Q: A tryptophan sits on a helix of this target, beside a short loop and a second helix bearing leucines and lysines. What does such a site ask of an antibody Fv?

The target, a co-chaperone DjlA N-terminal domain-containing protein: MNTRSENSILIKLYYLTASADGRISENEKIFFKAMCEHEEISEDEVESTLPLLMSREEDEVMNECIKDLKTRSKKFQIEAVAWMATIANSDGFMAQEEWQLIYRLYNKEFSLDLSELLLIQKKHMKYCLKFKSMHAA

The starting Fv: VH: EVKLLESGGGLVQPGGSLKLSCAASGFTFSYFYMNWVRQAPGKGLEWIGEILPVANATNYTPSLKDKFIISRDNAKNTLYLQMIKVRSEDTALYYCVREGLNPFDFDSWGQGTLVTVSA VL: QAVVTQESALTTSPGETVTLTCRSSTGAVDEDHFANWVQEKPDHLFTGLIGGTTYRLPGVPARFSGSLIGDKAALTITGAQTEDEAIYFCALSYDLLWVFGGGTKLTVL

Predicted structure:
């Protein structure tokens, strides 16, 4: 169970990751919804956070996320970056801009274990695929 | 159209080394996980390992990790397999394989390059 | 290391439904194994069919379907055709590793 502050970090990271190449795809939106269900992030939390990000400078949002993540456990940090990678994989590949953001966080900022991150990402993928198949009608 | 073309196979003596190449075209190579898979004569498939789009991140079948080095050059759209101190059991067709990330599938295969290790 | 086991050979007839299975030595196959199915035709022509247990790759005929049946992954060909005569490999993911099965030779008479 995440705190509301932790959920806010995850919503910001989704926005930064999904908009890295200038637009958010439908698959990224579907994976975001699936991951919100998995993390128990309410629609109210999304609606109170996500629309406000569109008017802010991306560097400001990113620096805020890094500052907030530094106060969290290593476990949450790894899960937050795996969250980004899972959503980024939604089109079956990952753009260079998305890899650069993920690399910055796991390697440069937080020195996270890549194997552990990838295992979490892979487990998250099954929830996203199940969610997509249940809601594709 | 996705195309994967392996090369560099041939005859090698036991204890020798060999570097295989795979030329990729028809897709953005730097976006995809890439894999090497081999098939010994009359045998099934053996996964050797994978390399992530970032050039220094690899995963190997544990028993094979001291025998092979997977690398990639994203600027040249090329995947590599360095074979170290080959043995007769390394005789096989070696395949270059692209891995999709939704849902992690082996979606495109080359035709293979034959490595023969003669005693 | 885990061992992935498939039937060595199966025979069917055109129009029949046939199911190939894929068993793990570690226990029940589930969605975390991301079962893959790959077809090999002569000479060593490999085509991906199914990933993530059930997801048909683009261009793969609808007669091919993937599922979990009991403790195994399964590939079902509904209405087999003569061109489906091939060797079929499954692969299971164990954490970050992949292990292939021995392959099933399907004969269509």
């Amino acid at each position: 169970m995440n705190t509301r502050s932790e959920n806010s970090i995850l919503i910001k990271l989704y926005y930064l990751t999904a908009s890295a190449d200038g637009r958010i795809s439908e698959n990224e939106k579907i994976f975001f919804k699936a991951m919100c269900e998995h993390e128990e992030i309410s629609e109210d939390e999304v609606e109170s956070t996500l629309p406000l990000l569109m008017s802010r400078e991306e560097d400001e949002v990113m620096n805020e996320c890094i500052k907030d993540l530094k106060t969290r456990s290593k476990k949450f940090q790894i899960e937050a970056v795996a969250w980004m990678a899972t959503i980024a994989n939604s089109d079956g590949f990952m753009a260079q801009e998305e890899w650069q953001l993920i690399y910055r966080l796991y390697n440069k900022e937080f020195s996270l274990d890549l194997s552990e991150l990838l295992l979490i990402q892979k487990k998250h993928m099954k929830y996203c695929l199940k969610f997509k198949s249940m809601h594709a009608a | 159209e996705v195309k994967l073309l392996e090369s560099g196979g041939g005859l090698v003596q036991p204890g020798g080394s060999l570097k295989l190449s795979c030329a990729a075209s028809g897709f953005t190579f730097s976006y995809f996980y890439m894999n090497w898979v081999r098939q010994a004569p009359g045998k099934g498939l053996e996964w050797i390992g994978e390399i992530l789009p970032v050039a220094n991140a690899t995963n190997y079948t544990p028993s094979l990790k001291d025998k092979f080095i997977i690398s990639r050059d994203n600027a040249k759209n090329t995947l590599y397999l360095q074979m170290i101190k080959v043995r007769s059991e390394d005789t096989a067709l070696y395949y270059c394989v692209r891995e999709g990330l939704n849902p992690f599938d082996f979606d495109s295969w080359g035709q293979g390059t034959l490595v023969t290790v003669s005693a | 290391q885990a061992v992935v086991t498939q039937e060595s050979a199966l025979t069917t007839s055109p129009g029949e439904t046939v199911t190939l299975t894929c068993r793990s030595s570690t226990g029940a196959v589930d969605e975390d194994h991301f079962a893959n199915w790959v077809q090999e035709k002569p000479d060593h022509l490999f085509t991906g069919l199914i990933g993530g247990t059930t997801y048909r790759l683009p261009g793969v005929p609808a007669r091919f379907s993937g599922s979990l049946i009991g403790d195994k992954a399964a590939l079902t060909i509904t209405g087999a055709q003569t061109e489906d005569e091939a060797i079929y490999f499954c692969a299971l993911s164990y954490d970050l590793l992949w292990v292939f099965g021995g392959g099933t030779k399907l004969t269509v008479l």

A: Every effect on binding here is a prediction, drawn from structures that are themselves computed rather than measured. HC and LC mark the antibody's heavy and light chains, and residues without a chain label belong to the target. Numbering runs sequentially along each chain, with no antibody scheme. Each mutant is made from, and compared with, the best design so far, called the parent.

Q: Is LC W98->Y, in CDR-L3, expected to keep, gain or lose binding?

A: It is likely to lose a great deal. The tryptophan only grazes K122, yet the mutant cannot be placed reliably on the target. So slight a contact does not explain the loss; the larger ring may support the surrounding antibody loops.

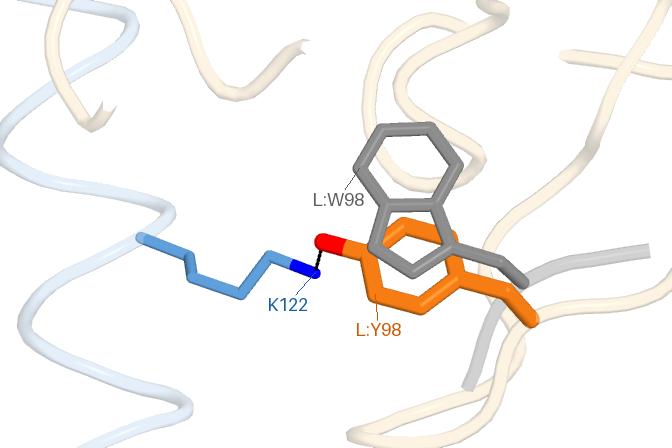
LC W98->Y near K122, with the old side chain gray, the new one orange and the target residue blue. In every panel, a dashed line is a polar contact in that particular model; the discussion ignores those that don't recur across predictions.

Q: Does HC P53->A/HC G100->R/LC S93->Y bind more tightly or more loosely than the parent?

A: Far more loosely, by prediction. In the parent, HC P53 rests on W99, HC G100 brushes G92, and LC S93 hydrogen-bonds to K122. The mutant has no dependable binding geometry. Large side chains replacing small ones may crowd the interface, but no single change can be blamed.

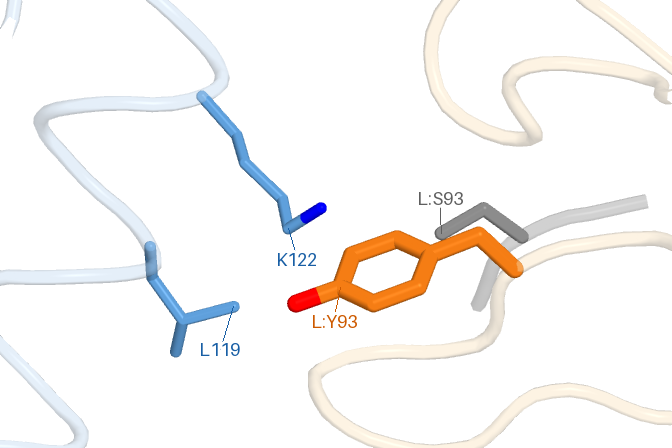
LC S93->Y beside target L119 and K122.

Q: Is HC V54->F, in CDR-H2, deleterious to binding?

A: Yes, it is predicted to be severely so. The valine lies against W99, and with phenylalanine no convincing complex emerges. An aromatic ring can pair well with tryptophan, but this one may fit poorly where the compact, branched valine sits.

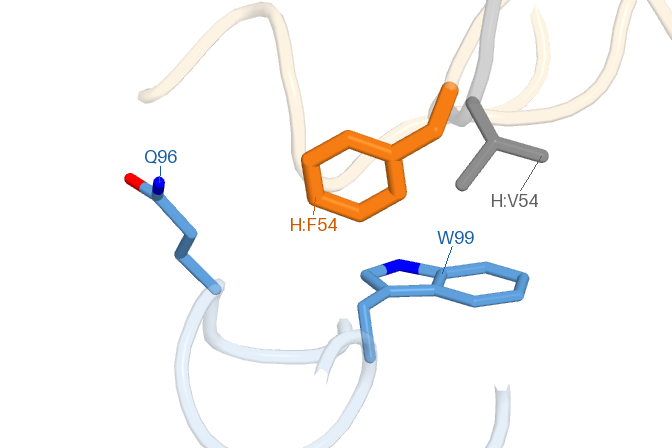
HC V54->F laid onto the parent's pose, near target Q96 and W99.

Q: Should HC G100->V, in CDR-H3, count as a gain-of-binding mutant?

A: Yes, a gain is predicted, and it becomes the parent. Glycine hardly reaches G92, whereas valine nestles against it, plausibly filling space over the target's exposed backbone. The gain comes even though HC L101 loses touch with F93, and LC F34 with M125.

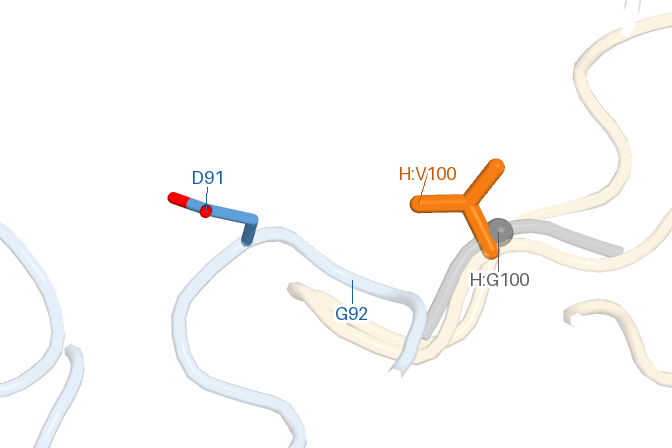
HC G100->V beside target D91 and G92.

Q: Is HC S30->D, in CDR-H1, likely to keep, gain or lose binding?

A: Likely to gain, and the change is carried forward. Serine only skims Q96, while aspartate settles against it. A slightly larger polar side chain seems to suit this glutamine, although no hydrogen bond appears between them.

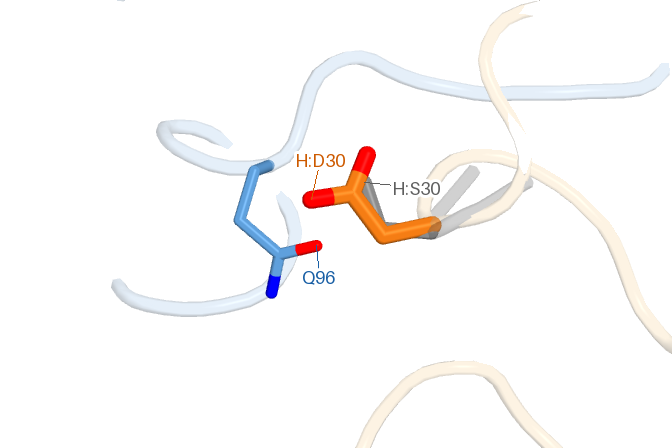
HC S30->D next to target Q96.

Q: Does LC D32->G, in CDR-L1, tighten or loosen binding?

A: It is expected to loosen it greatly. The aspartate lies along K126 and forms a salt bridge with it, which glycine cannot do. LC D30 takes up a bridge to K126 and LC F34 regains M125, apparently without compensating. The bridge from LC E31 to K130 also goes, as do the contacts of HC D30 with Q96 and HC P103 with L129.

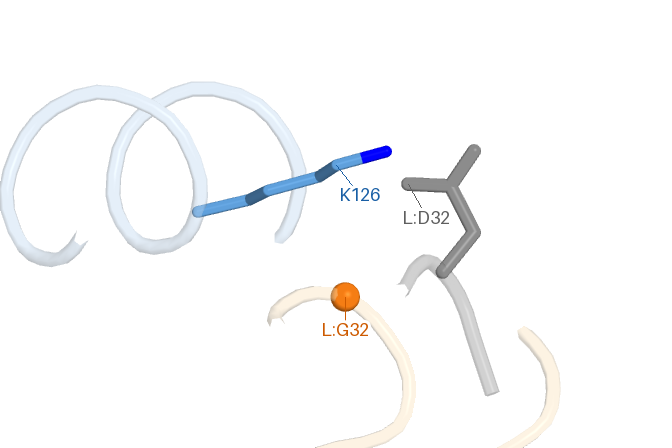
LC D32->G beside target K126.

Q: Is HC N59->F, in CDR-H2, deleterious?

A: No, it is predicted to be advantageous, and it joins the parent. Asparagine has no lasting contact with the target, but phenylalanine reaches L118. Covering that leucine with a nonpolar ring probably extends the hydrophobic part of the interface.

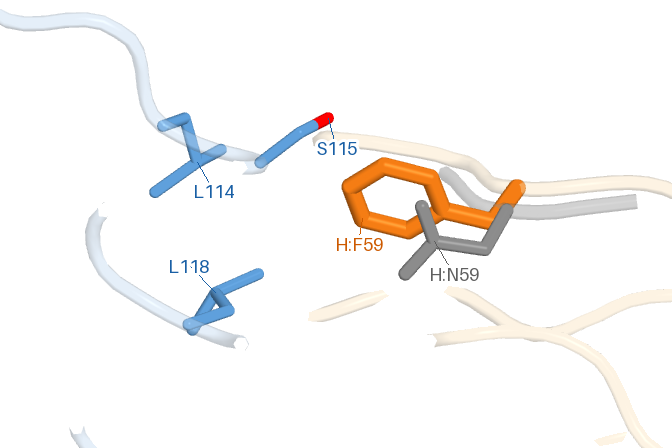
HC N59->F with target L114, S115 and L118.

Q: Should HC P53->Y be considered a gain of binding?

A: No, the models indicate a loss. Tyrosine keeps the proline's contact with W99, adds M94 and hydrogen-bonds to N89. However, HC Y33 and HC L52 both come away from W99, and HC A55 from Y103. Proline may shape CDR-H2 so that its neighbours pack well, which would outweigh the new contacts.

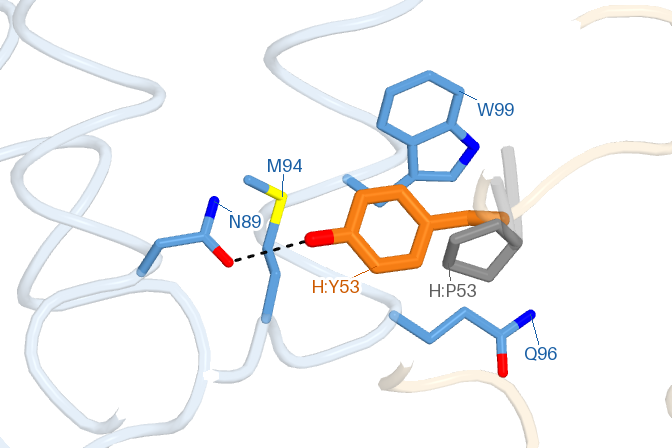
HC P53->Y among target N89, M94, Q96 and W99.

Q: Would HC L101->R, in CDR-H3, keep, gain or lose binding?

A: It is likely to keep it about level, so the parent retains leucine. Both residues lie against N89 and G92 and make the same backbone-to-backbone hydrogen bond with G92, though HC N102 loses M125 in the mutant. A grip that relies on backbone may explain why such different side chains serve.

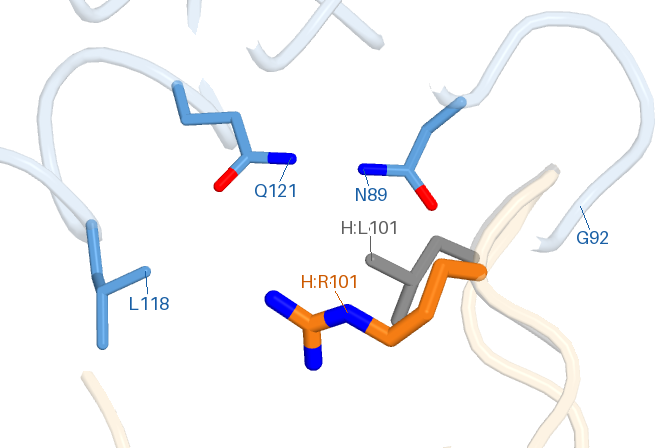
HC L101->R with target N89, G92, L118 and Q121.

Q: Does the neighbouring HC N102->D bind more tightly or more loosely than the parent?

A: More loosely, as modelled. Asparagine hydrogen-bonds to the backbone of S90 and touches S90 and M125. Aspartate instead meets L129 and forms a salt bridge with K132, while the bridge from LC E31 to K130 disappears. An amide can donate a hydrogen bond and a carboxylate cannot, so the loop may need a donor here.

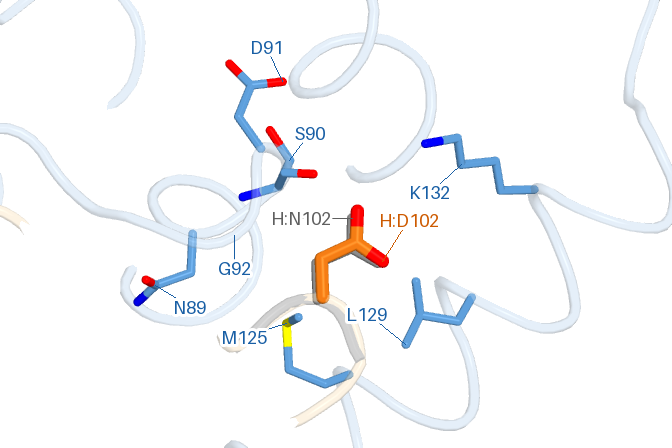
HC N102->D with target S90, M125, L129 and K132.

Q: Is HC F32->R/HC P53->R/HC F104->Q deleterious?

A: Yes, the predicted damage is large, and no trustworthy bound arrangement remains. In the parent, HC F32 covers F93, HC P53 meets W99, and HC F104 lies across K122 and M125. Putting charged or polar groups at all three probably strips away nonpolar packing, though their shares cannot be separated.

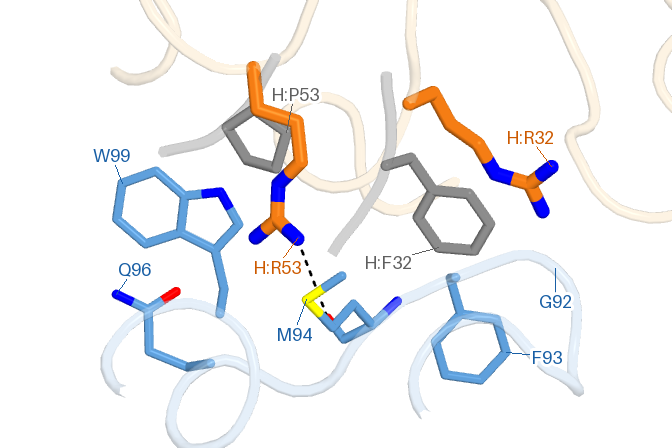
HC F32->R/HC P53->R near target F93, M94 and W99.

Q: Is HC Y31->L, in CDR-H1, a gain-of-binding mutant?

A: No, it is expected to lose heavily. Leucine still touches F93, M94 and A95, and adds Q96, but the backbone hydrogen bonds to M94 and W99 vanish. HC D30 also loses Q96, HC N102 loses M125, and LC E31 shifts from K130 to K126. Tyrosine may seat this loop so that its backbone can bond.

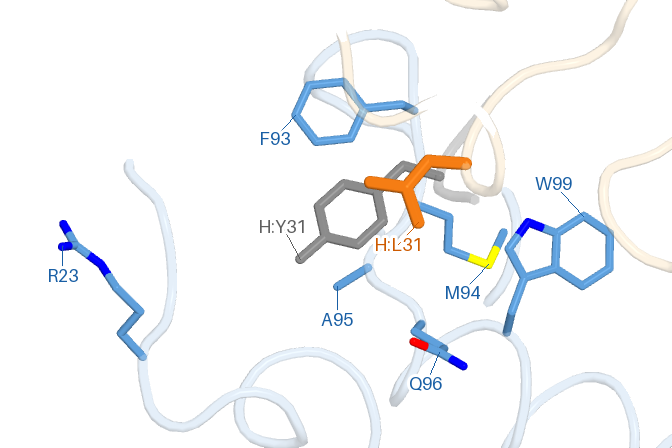
HC Y31->L with target F93, M94, A95, Q96 and W99.

Q: Is HC Y31->W/LC S93->K/LC D95->E expected to keep, gain or lose binding?

A: Likely to lose, by a wide margin. Tryptophan preserves the packing on F93, M94 and A95 but, like leucine, lacks the tyrosine's backbone bonds. LC K93 trades the serine's hydrogen bond for simple contact with K122, bringing like charges together. LC E95 keeps the aspartate's contacts with L119 and K122. The first two changes are the likelier culprits, but neither is isolated.

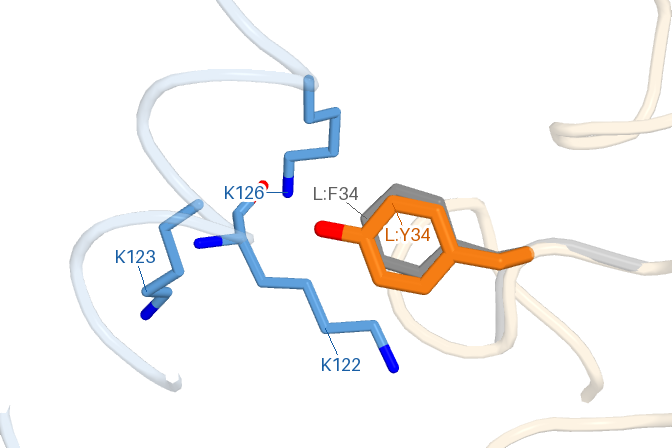
LC F34->Y laid onto the parent's pose, near target K122, K123 and K126.

Q: Before going on, what about HC P53->E/LC F34->Y/LC D95->N, which comes just ahead of that mutant, from the same parent: tighter or looser?

A: Much looser, by prediction, with no reliable placement on the target. In the parent, HC P53 meets W99, LC F34 lies on K122 and K126, and LC D95 touches L119 and bonds to K122 through its backbone. Losing the proline, or a negative charge near the lysines, could hurt, but the effects are entangled.

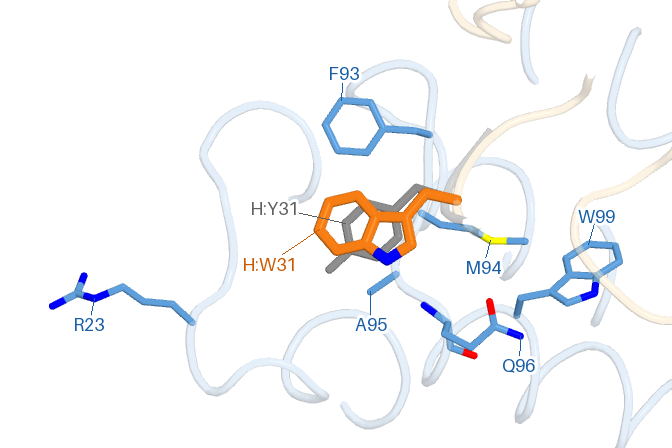
HC Y31->W with target F93, M94, A95 and W99.

Q: Is LC L96->I, in CDR-L3, deleterious?

A: Yes, it is predicted to be. Leucine spans S115, L118 and L119, while isoleucine misses L119. The two are similarly hydrophobic, so the position of the branch probably decides the fit against this helix.

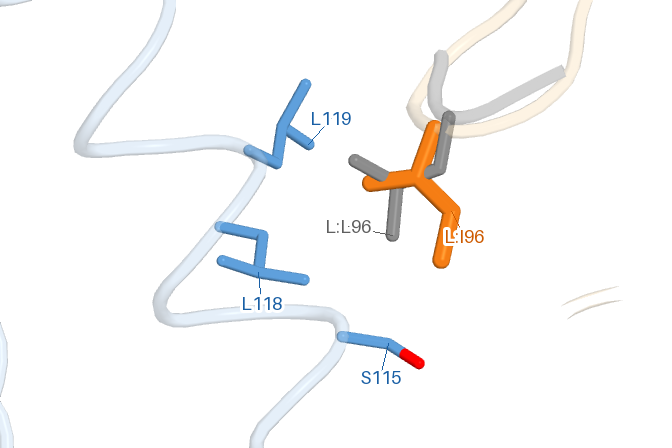
LC L96->I against target S115, L118 and L119.

Q: Should HC V54->I/HC D105->H/LC F34->W be considered a gain of binding?

A: Yes, a gain is computed, and all three changes enter the parent. HC I54 touches W99 and Y103 as valine does, and neither residue at HC 105 holds a target contact. LC W34 keeps K126 and exchanges K122 for M125 and L129. Nearby, HC N102 moves from M125 to D91 and G92, HC P103 leaves L129, and LC E31 loses K130. The broader ring on nonpolar residues is a plausible cause, but the credit belongs to the set.

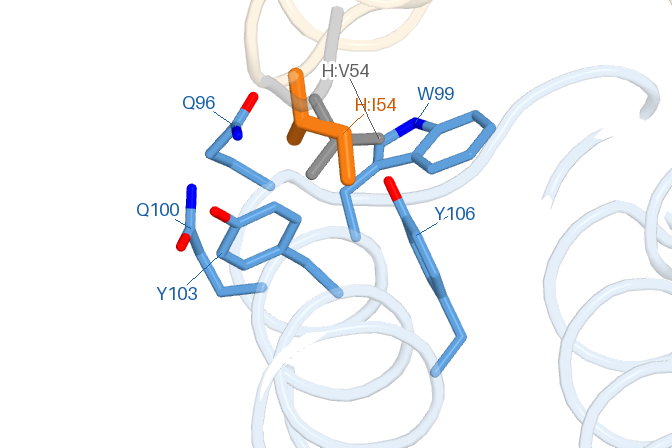
HC V54->I near target W99, Q100 and Y103.

Q: Would HC I54->W/HC F59->L/HC F104->Q keep, gain or lose binding?

A: Likely to lose. HC W54 adds M94, I102 and a hydrogen bond to Y106, and HC D30 gains bonds to Q96 and W99. Yet HC Y33 and HC L52 leave W99, HC L59 scarcely reaches L118, and HC Q104 replaces packing on K122 and M125 with a hydrogen bond to K122. The lost packing seems to outweigh the additions, though no change is tested alone.

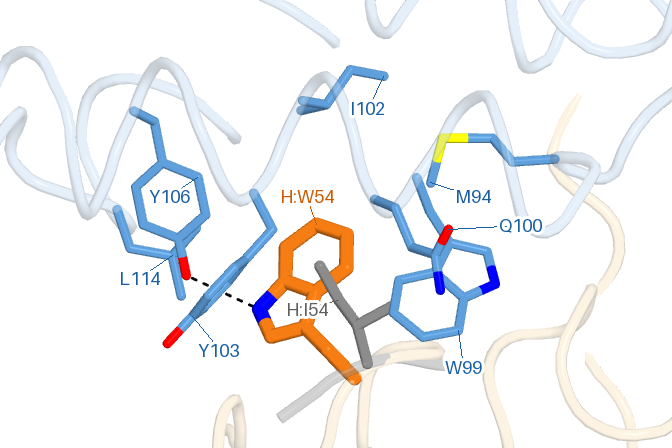
HC I54->W among target M94, W99, I102, Y103 and Y106.

Q: Which design is best overall?

A: The one carrying HC S30->D/HC V54->I/HC N59->F/HC G100->V/HC D105->H/LC F34->W. It is predicted to bind far better than the start, and its interface is modelled with confidence.

Its sequence: VH: EVKLLESGGGLVQPGGSLKLSCAASGFTFDYFYMNWVRQAPGKGLEWIGEILPIANATFYTPSLKDKFIISRDNAKNTLYLQMIKVRSEDTALYYCVREVLNPFHFDSWGQGTLVTVSA VL: QAVVTQESALTTSPGETVTLTCRSSTGAVDEDHWANWVQEKPDHLFTGLIGGTTYRLPGVPARFSGSLIGDKAALTITGAQTEDEAIYFCALSYDLLWVFGGGTKLTVL

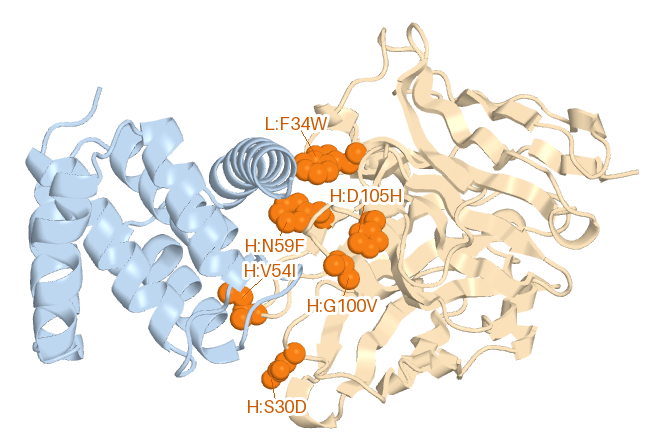
The whole final complex, with the target pale blue, the binder pale orange and side chains that differ from the start as orange spheres.

Q: What does this target want from a binder?

A: Around W99, the predictions favor shared packing by HC Y33, HC L52, HC P53 and a branched aliphatic residue at HC 54. Along the stretch from S90 to Q96, they favor aspartate at HC 30, tyrosine at HC 31, valine at HC 100 and asparagine at HC 102, while HC 101 accepts leucine or arginine.

On the helix bearing L118 and K126, they favor phenylalanine at HC 59, leucine at LC 96 and an acidic partner for K126 at LC 32. Rings at HC 32, HC 104 and LC 34, and serine at LC 93, also look useful, though that evidence comes from combined changes.

The predictions argue against replacing HC P53 or LC W98, putting aromatic rings at HC 54, or giving up established packing and backbone hydrogen bonds for new contacts.